# Exploring a minibinder for a Rhizorhabdus DUF1488 protein

The target is a DUF1488 family protein from Rhizorhabdus.

Target sequence: MNHRPAGGIEIFPATAGWATDEDGIRVQGRSAEGPFTVLITRAGLAALVGRDRCELSASMAWTLFERFSAKIAALIEREHAARPASSIRIDYADVERVG

Starting minibinder: SLYERLERIIEESEDAKELLERLKELSSKLDESGLEEALDKLEEDEEIIEQLLASLRSETGEDFIEDFEEAAKRSPEAAGQLLHEYISLFLIPQ

Structure prediction before any mutation:
Amino acid sequence: MNHRPAGGIEIFPATAGWATDEDGIRVQGRSAEGPFTVLITRAGLAALVGRDRCELSASMAWTLFERFSAKIAALIEREHAARPASSIRIDYADVERVG
Amino acid sequence: SLYERLERIIEESEDAKELLERLKELSSKLDESGLEEALDKLEEDEEIIEQLLASLRSETGEDFIEDFEEAAKRSPEAAGQLLHEYISLFLIPQ
Repeated sequence: MNHRPAGGIEIFPATAGWATDEDGIRVQGRSAEGPFTVLITRAGLAALVGRDRCELSASMAWTLFERFSAKIAALIEREHAARPASSIRIDYADVERVG
Repeated sequence: SLYERLERIIEESEDAKELLERLKELSSKLDESGLEEALDKLEEDEEIIEQLLASLRSETGEDFIEDFEEAAKRSPEAAGQLLHEYISLFLIPQ
């Protein structure tokens, strides 16, 4: 069994937790270059579903994170490829840039 | 009372059809424009309504229900707005 796609990333949803100081969800991932951490802000999650940055509560952010896992994984992979780092922050503008 | 109504709807609904019918009845008491239209859109996809019910019964759904209780203390309109926003997440294509 392939544990990791070639050239891709793996996200570990069970590691996801709320980052109060950053107002978003922090989750662990792994790439060919090693482990990394992603913070997706509440505003970034709002942008993913086309809402204004102020319209998503924490409970709704969690519901969104769980419901749109494939879109979120694709977003993280895109941002990791564009800005490789051990710690990645995805905010409203980063999501809106893609449209 | 609005909070108690929502809680009973979530606990007692046996399927997607019953959930939708009871949410439509609740929406008439919430004074929020657009909520009825959102519920009508949900009616088109039974699988999405089943997902909504499962979500409302989950841990994240419990957090939402607490937020709904606090909003209902302020006004039916505030509670309705919050419910409309939650339901709208299920109208977005996955």

All structures and binding outcomes here are computed predictions, not measurements.

## T60I/D67E

What does the pair T60I/D67E do in the binder's fifth helix? The mutant ranks better than the starting design. Where threonine rested against the target's W62 alone, the greasier isoleucine also reaches S59 and E66. Aspartate at 67 hydrogen-bonded to the target's S59, and the longer glutamate bonds to S57 and the S59 backbone as well.

Elsewhere, binder Y86 stops packing against target T63, and binder P93 loses a backbone hydrogen bond to target K71. Either substitution could account for the net gain, and both carry forward in the best design so far.

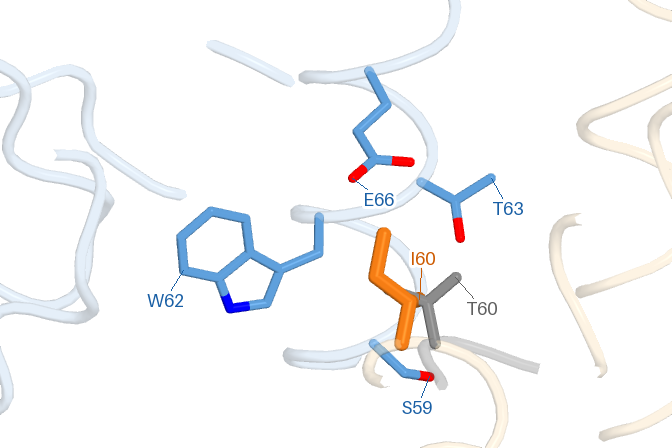
T60I beside target residues S59, W62, T63 and E66, with the old side chain in gray, the new one in orange and the target in blue. Only one of the repeated predictions is pictured each time, with dashes for its possible hydrogen bonds; the description keeps to bonds found in a majority of the models.

## E67K

How does the binder respond to the charge reversal E67K? It ranks far worse, with no reliable placement on the target. Glutamate can accept hydrogen bonds from the hydroxyls of target S57 and S59 and from the backbone NH of S59. Lysine's side chain can only donate, which probably makes it a poor partner here. E67 stays.

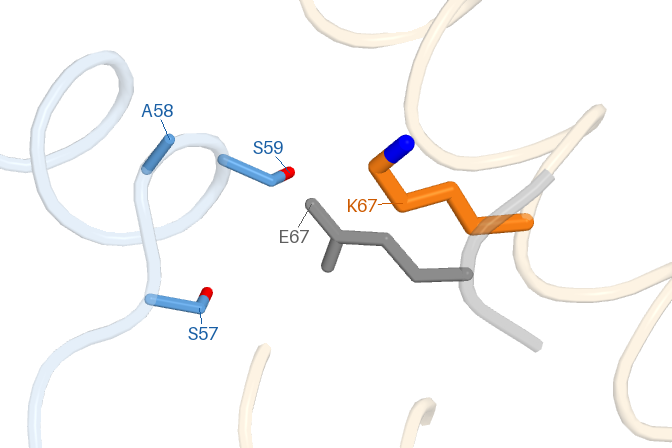
E67K near target residues S57, A58 and S59.

## S88N

Does S88N, in the sixth helix, make a difference? The ranking is essentially unchanged. Serine only grazes R51 in a target loop, and asparagine does the same. Trading one small polar group for another at this marginal contact seems to matter little, so the binder keeps S88.

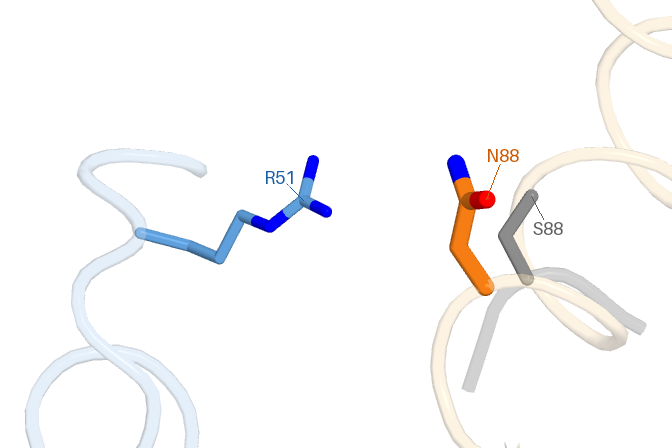
S88N next to the target's R51.

## Q51T/F90I

What happens with Q51T in the fourth helix and F90I in the sixth? The modelled interaction gets weaker. Both original side chains engage the target's R67: glutamine hydrogen-bonds to it, while the phenylalanine ring lies against it and T63. The shorter threonine makes no lasting contact, and isoleucine gives up the ring's packing.

Backbone hydrogen bonds to R67 appear at binder positions 90 and 92, but binder L89 loses its contact with target T63. The new bonds apparently cannot replace the lost side-chain contacts, though the cost cannot be divided between the substitutions. Neither is kept.

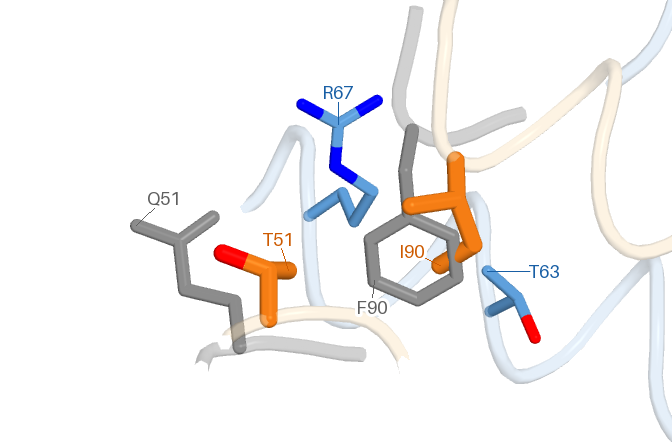
Q51T and F90I with target residues T63 and R67.

## D63F/E67S

How does the fifth helix take D63F/E67S? This mutant ranks far below the best design so far, and its position on the target becomes uncertain. Binder D63 only brushed the target's S59, so it has little to lose, although a rigid ring might be hard to fit there. Serine at 67 is probably too short to reproduce glutamate's hydrogen bonds to target S57 and S59. Either could be responsible, and both are dropped.

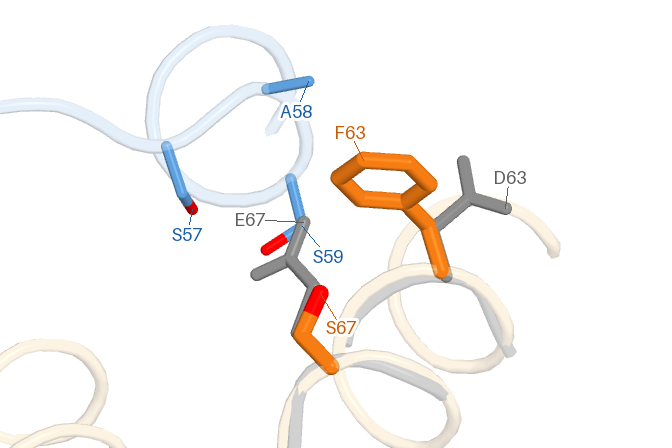
D63F and E67S, overlaid on the earlier design's pose, with target residues S57, A58 and S59.

## Q51L/Y86R

What comes of combining Q51L with Y86R? The ranking falls sharply, and no dependable bound arrangement emerges. Leucine cannot make the hydrogen bond that glutamine forms with the target's R67. In the sixth helix, arginine replaces a tyrosine that now hydrogen-bonds to target T63, bringing a positive charge toward the greasy M60 nearby. Both are plausible liabilities, and the binder retains Q51 and Y86.

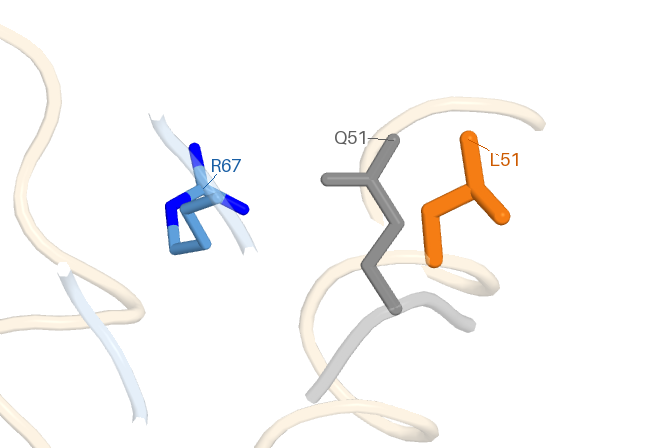
Q51L, superimposed on the earlier design's pose, beside the target's R67.

## I60M

What is the effect of I60M, one hydrophobic side chain for another? The mutant ranks much worse and has no well-defined binding position. Isoleucine sits against the target's S59, W62 and E66, as part of the surface facing that helix. Like the original threonine, it branches close to the backbone, whereas methionine is long and flexible. Shape may therefore count as much as greasiness here, and I60 remains.

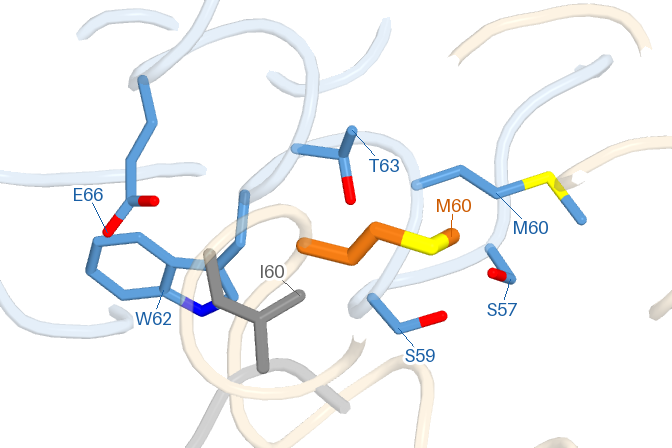
I60M, placed on the earlier design's pose, among target residues including S59, W62, T63 and E66.

## E67M/Y86W

Where does E67M/Y86W leave the design? It ranks far worse, without a convincing docked structure. Methionine has roughly glutamate's reach, but lacks the carboxylate that bonds to target S57 and S59. Tryptophan is bulkier than tyrosine and removes the hydroxyl available to target T63. The result fits a need for glutamate's chemistry at 67, although the larger ring could also contribute. Both substitutions are set aside.

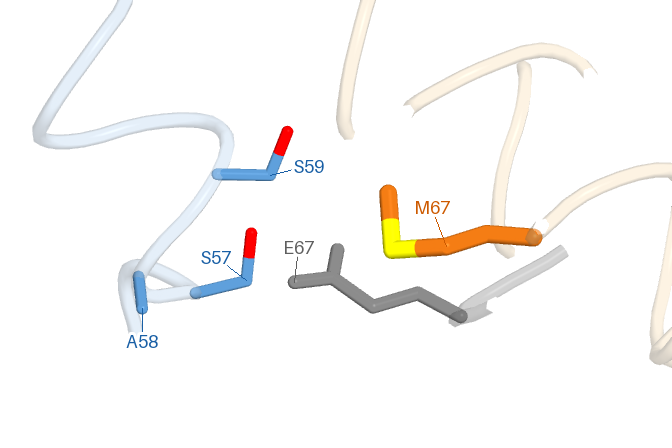
E67M alongside target residues S57, A58 and S59.

## F64W

What does F64W do in the fifth helix? The ranking drops steeply, and the binder can no longer be placed with confidence. In the best design so far, F64 makes only glancing contact with the target's S59, which does not explain so large an effect. The ring may help hold the binder's own helices together in a space that suits phenylalanine closely. F64 is retained.

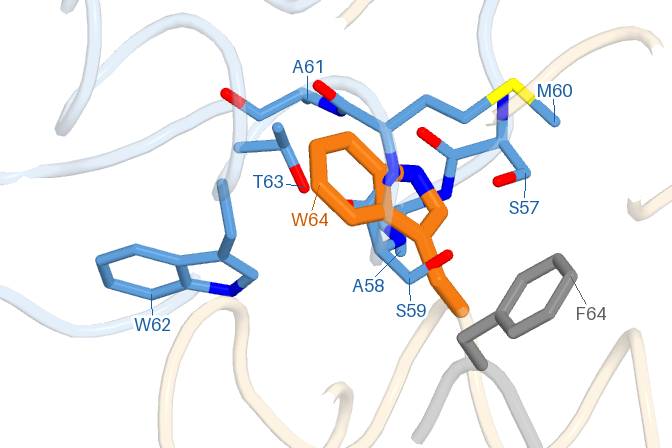
F64W, laid over the earlier design's pose, beside the target stretch from S57 to T63.

## D63M

How does D63M fare? The modelled interaction gets stronger. Aspartate hardly reached the target's S59, whereas methionine lies across A58, S59 and W62. A flexible, nonpolar side chain seems well suited to covering the alanine methyl group and the tryptophan ring.

Binder E67 also gains a hydrogen bond to the backbone of target A58, and binder Y86 now presses against target S59. Because this is a lone substitution, the credit goes to M63, which joins I60 and E67 in the best design so far.

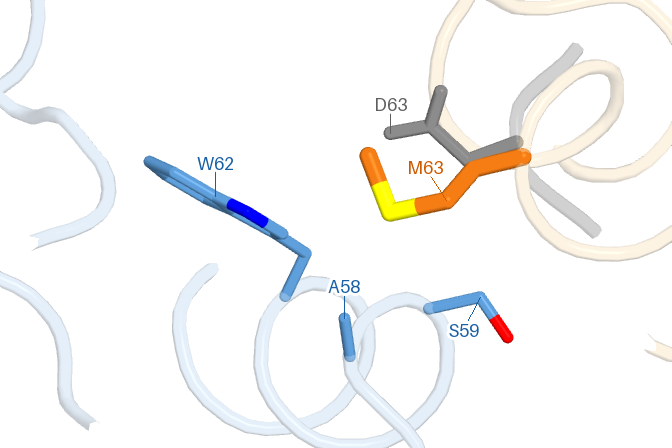
D63M with target residues A58, S59 and W62.

## F64H

What about a different ring at binder position 64, with F64H? This mutant ranks worse. Histidine skims the target's S59 just as phenylalanine does, and the differences appear in the sixth helix. Binder L82 and Y86 both lose their packing against target M60, while S88 gains a hydrogen bond to target R51 and L89 gains a backbone bond to target R67.

Taken with F64W, this suggests that phenylalanine's size and nonpolar character help position the residues that meet M60. The binder keeps F64.

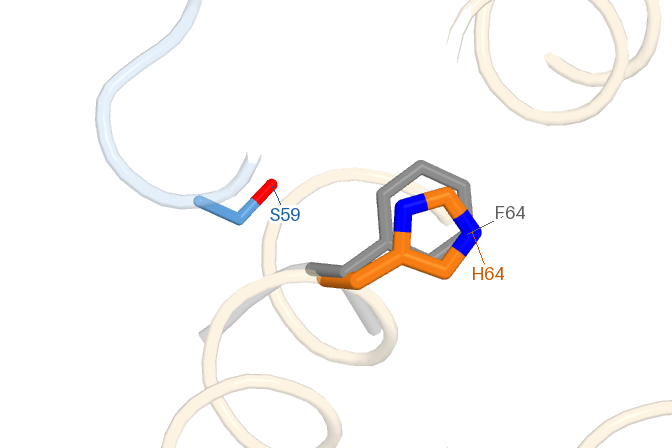
F64H near the target's S59.

## Y86E/L89K

What follows from putting charges on the sixth helix with Y86E/L89K? The design ranks far worse, and the prediction offers no trustworthy complex. Tyrosine lay against the target's S59 and M60, and leucine against M60, T63 and L64. This patch is largely nonpolar, so covering it with charged groups would probably strip them of water with little in return. The two effects cannot be separated, and neither substitution goes forward.

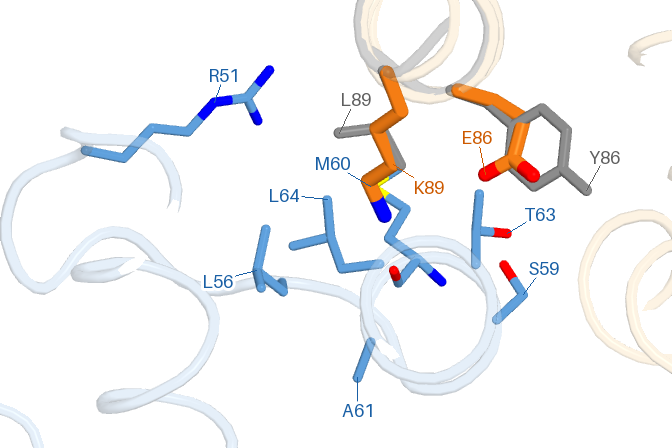
Y86E and L89K, overlaid on the earlier design's pose, with target residues including S59, M60, T63 and L64.

## E67N/L89K

And how does L89K do when paired with E67N? Again the ranking is much worse, with no clear placement on the target. Asparagine is shorter than glutamate and uncharged, so it is unlikely to preserve the hydrogen bonds to target S57, A58 and S59. Lysine once more displaces the leucine that covers target M60, T63 and L64. Since the pair alters both a polar and a nonpolar contact, neither can be singled out. E67 and L89 stay.

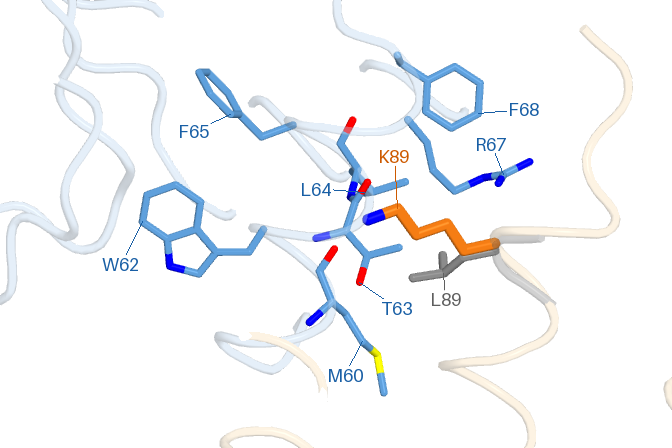
L89K, superimposed on the earlier design's pose, near target residues including M60, T63 and L64.

## E85N/Y86F

What do the neighboring substitutions E85N/Y86F do in the sixth helix? The mutant ranks better. Asparagine rests against the target's M60, as glutamate did. Phenylalanine also keeps tyrosine's contact with M60, although it no longer meets S59, and binder S88 gains a hydrogen bond to target R51.

Removing a charge and a hydroxyl may make this surface a better match for the methionine. The contacts change only modestly, however, and do not reveal which substitution helps. Both enter the best design so far.

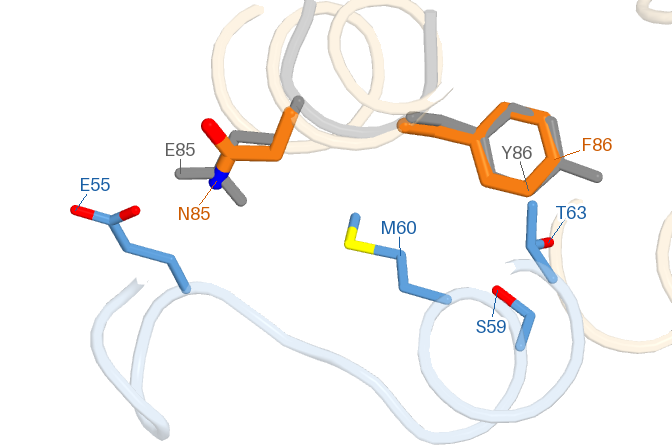
E85N and Y86F with target residues E55, S59, M60 and T63.

## S28G

Does S28G, in the binder's second helix, change anything? It ranks about level with the best design so far. Neither serine nor glycine is in sustained contact with the target. Glycine tends to loosen helices, but no such cost is evident in this ranking, and S28 is left in place.

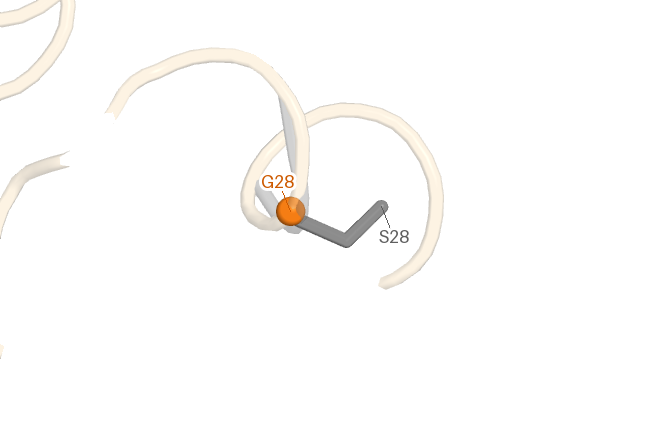
S28G, with no target residue close enough to show.

## K17E/L53F

What results from K17E in the second helix together with L53F in the fourth? The modelled interaction stays much the same. Neither position holds a contact with the target before or after, which probably explains why a reversed charge and an added ring matter so little. Binder I92 picks up a backbone hydrogen bond to target R67 without an apparent benefit, and the pair is not adopted.

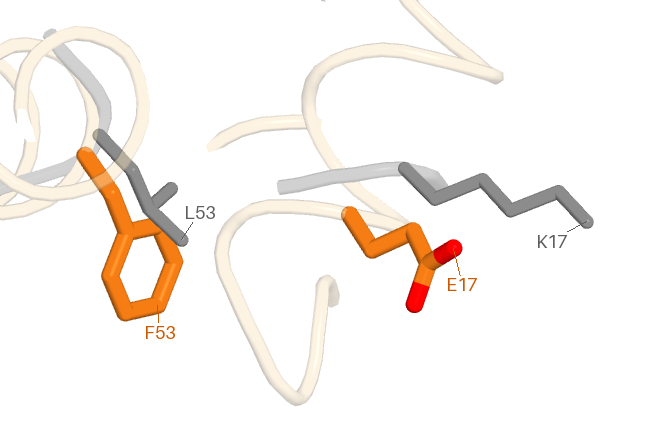
K17E and L53F, with no target residue near enough to be drawn.

## The best design overall

The E85N/Y86F mutant is the best overall, carrying T60I/D63M/D67E/E85N/Y86F relative to the start. It ranks far better than the starting design, and its interface is predicted with confidence.

Final sequence: SLYERLERIIEESEDAKELLERLKELSSKLDESGLEEALDKLEEDEEIIEQLLASLRSEIGEMFIEEFEEAAKRSPEAAGQLLHNFISLFLIPQ

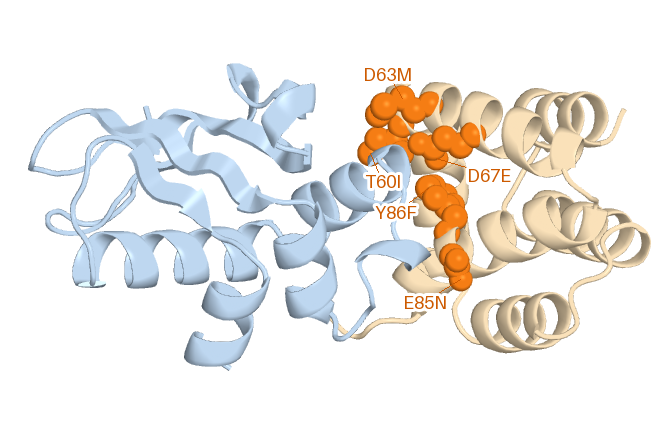
The whole final complex, with the target in pale blue, the binder in pale orange and side chains that differ from the start as orange spheres.

## What this target wants from a binder

Around the target's S57, A58 and S59, the predictions favor a hydrogen-bond acceptor with reach, supplied by binder E67. Lysine there fares very badly, as does every pair that replaces the glutamate. Beside target W62, they favor nonpolar side chains of particular shapes: branched isoleucine at binder position 60 and flexible methionine at 63.

The target's M60, T63 and L64 are best matched in these models by a mostly nonpolar face, built from binder L82, F86 and L89, with neutral N85 alongside. Phenylalanine is preferred at binder position 64, possibly to support that face. Target R67 takes a hydrogen bond from Q51 and packing from F90 and Q94. At the margins, binder I92 covers target V49 and F68, and S88 bonds to target R51, although these contacts have less direct support.

The predictions argue against methionine at binder position 60 and tryptophan or histidine at 64. They also disfavor charges at 86 and 89 and the replacement of Q51 or F90, though that evidence comes only from paired substitutions. The changes tried away from the interface bring no predicted gain.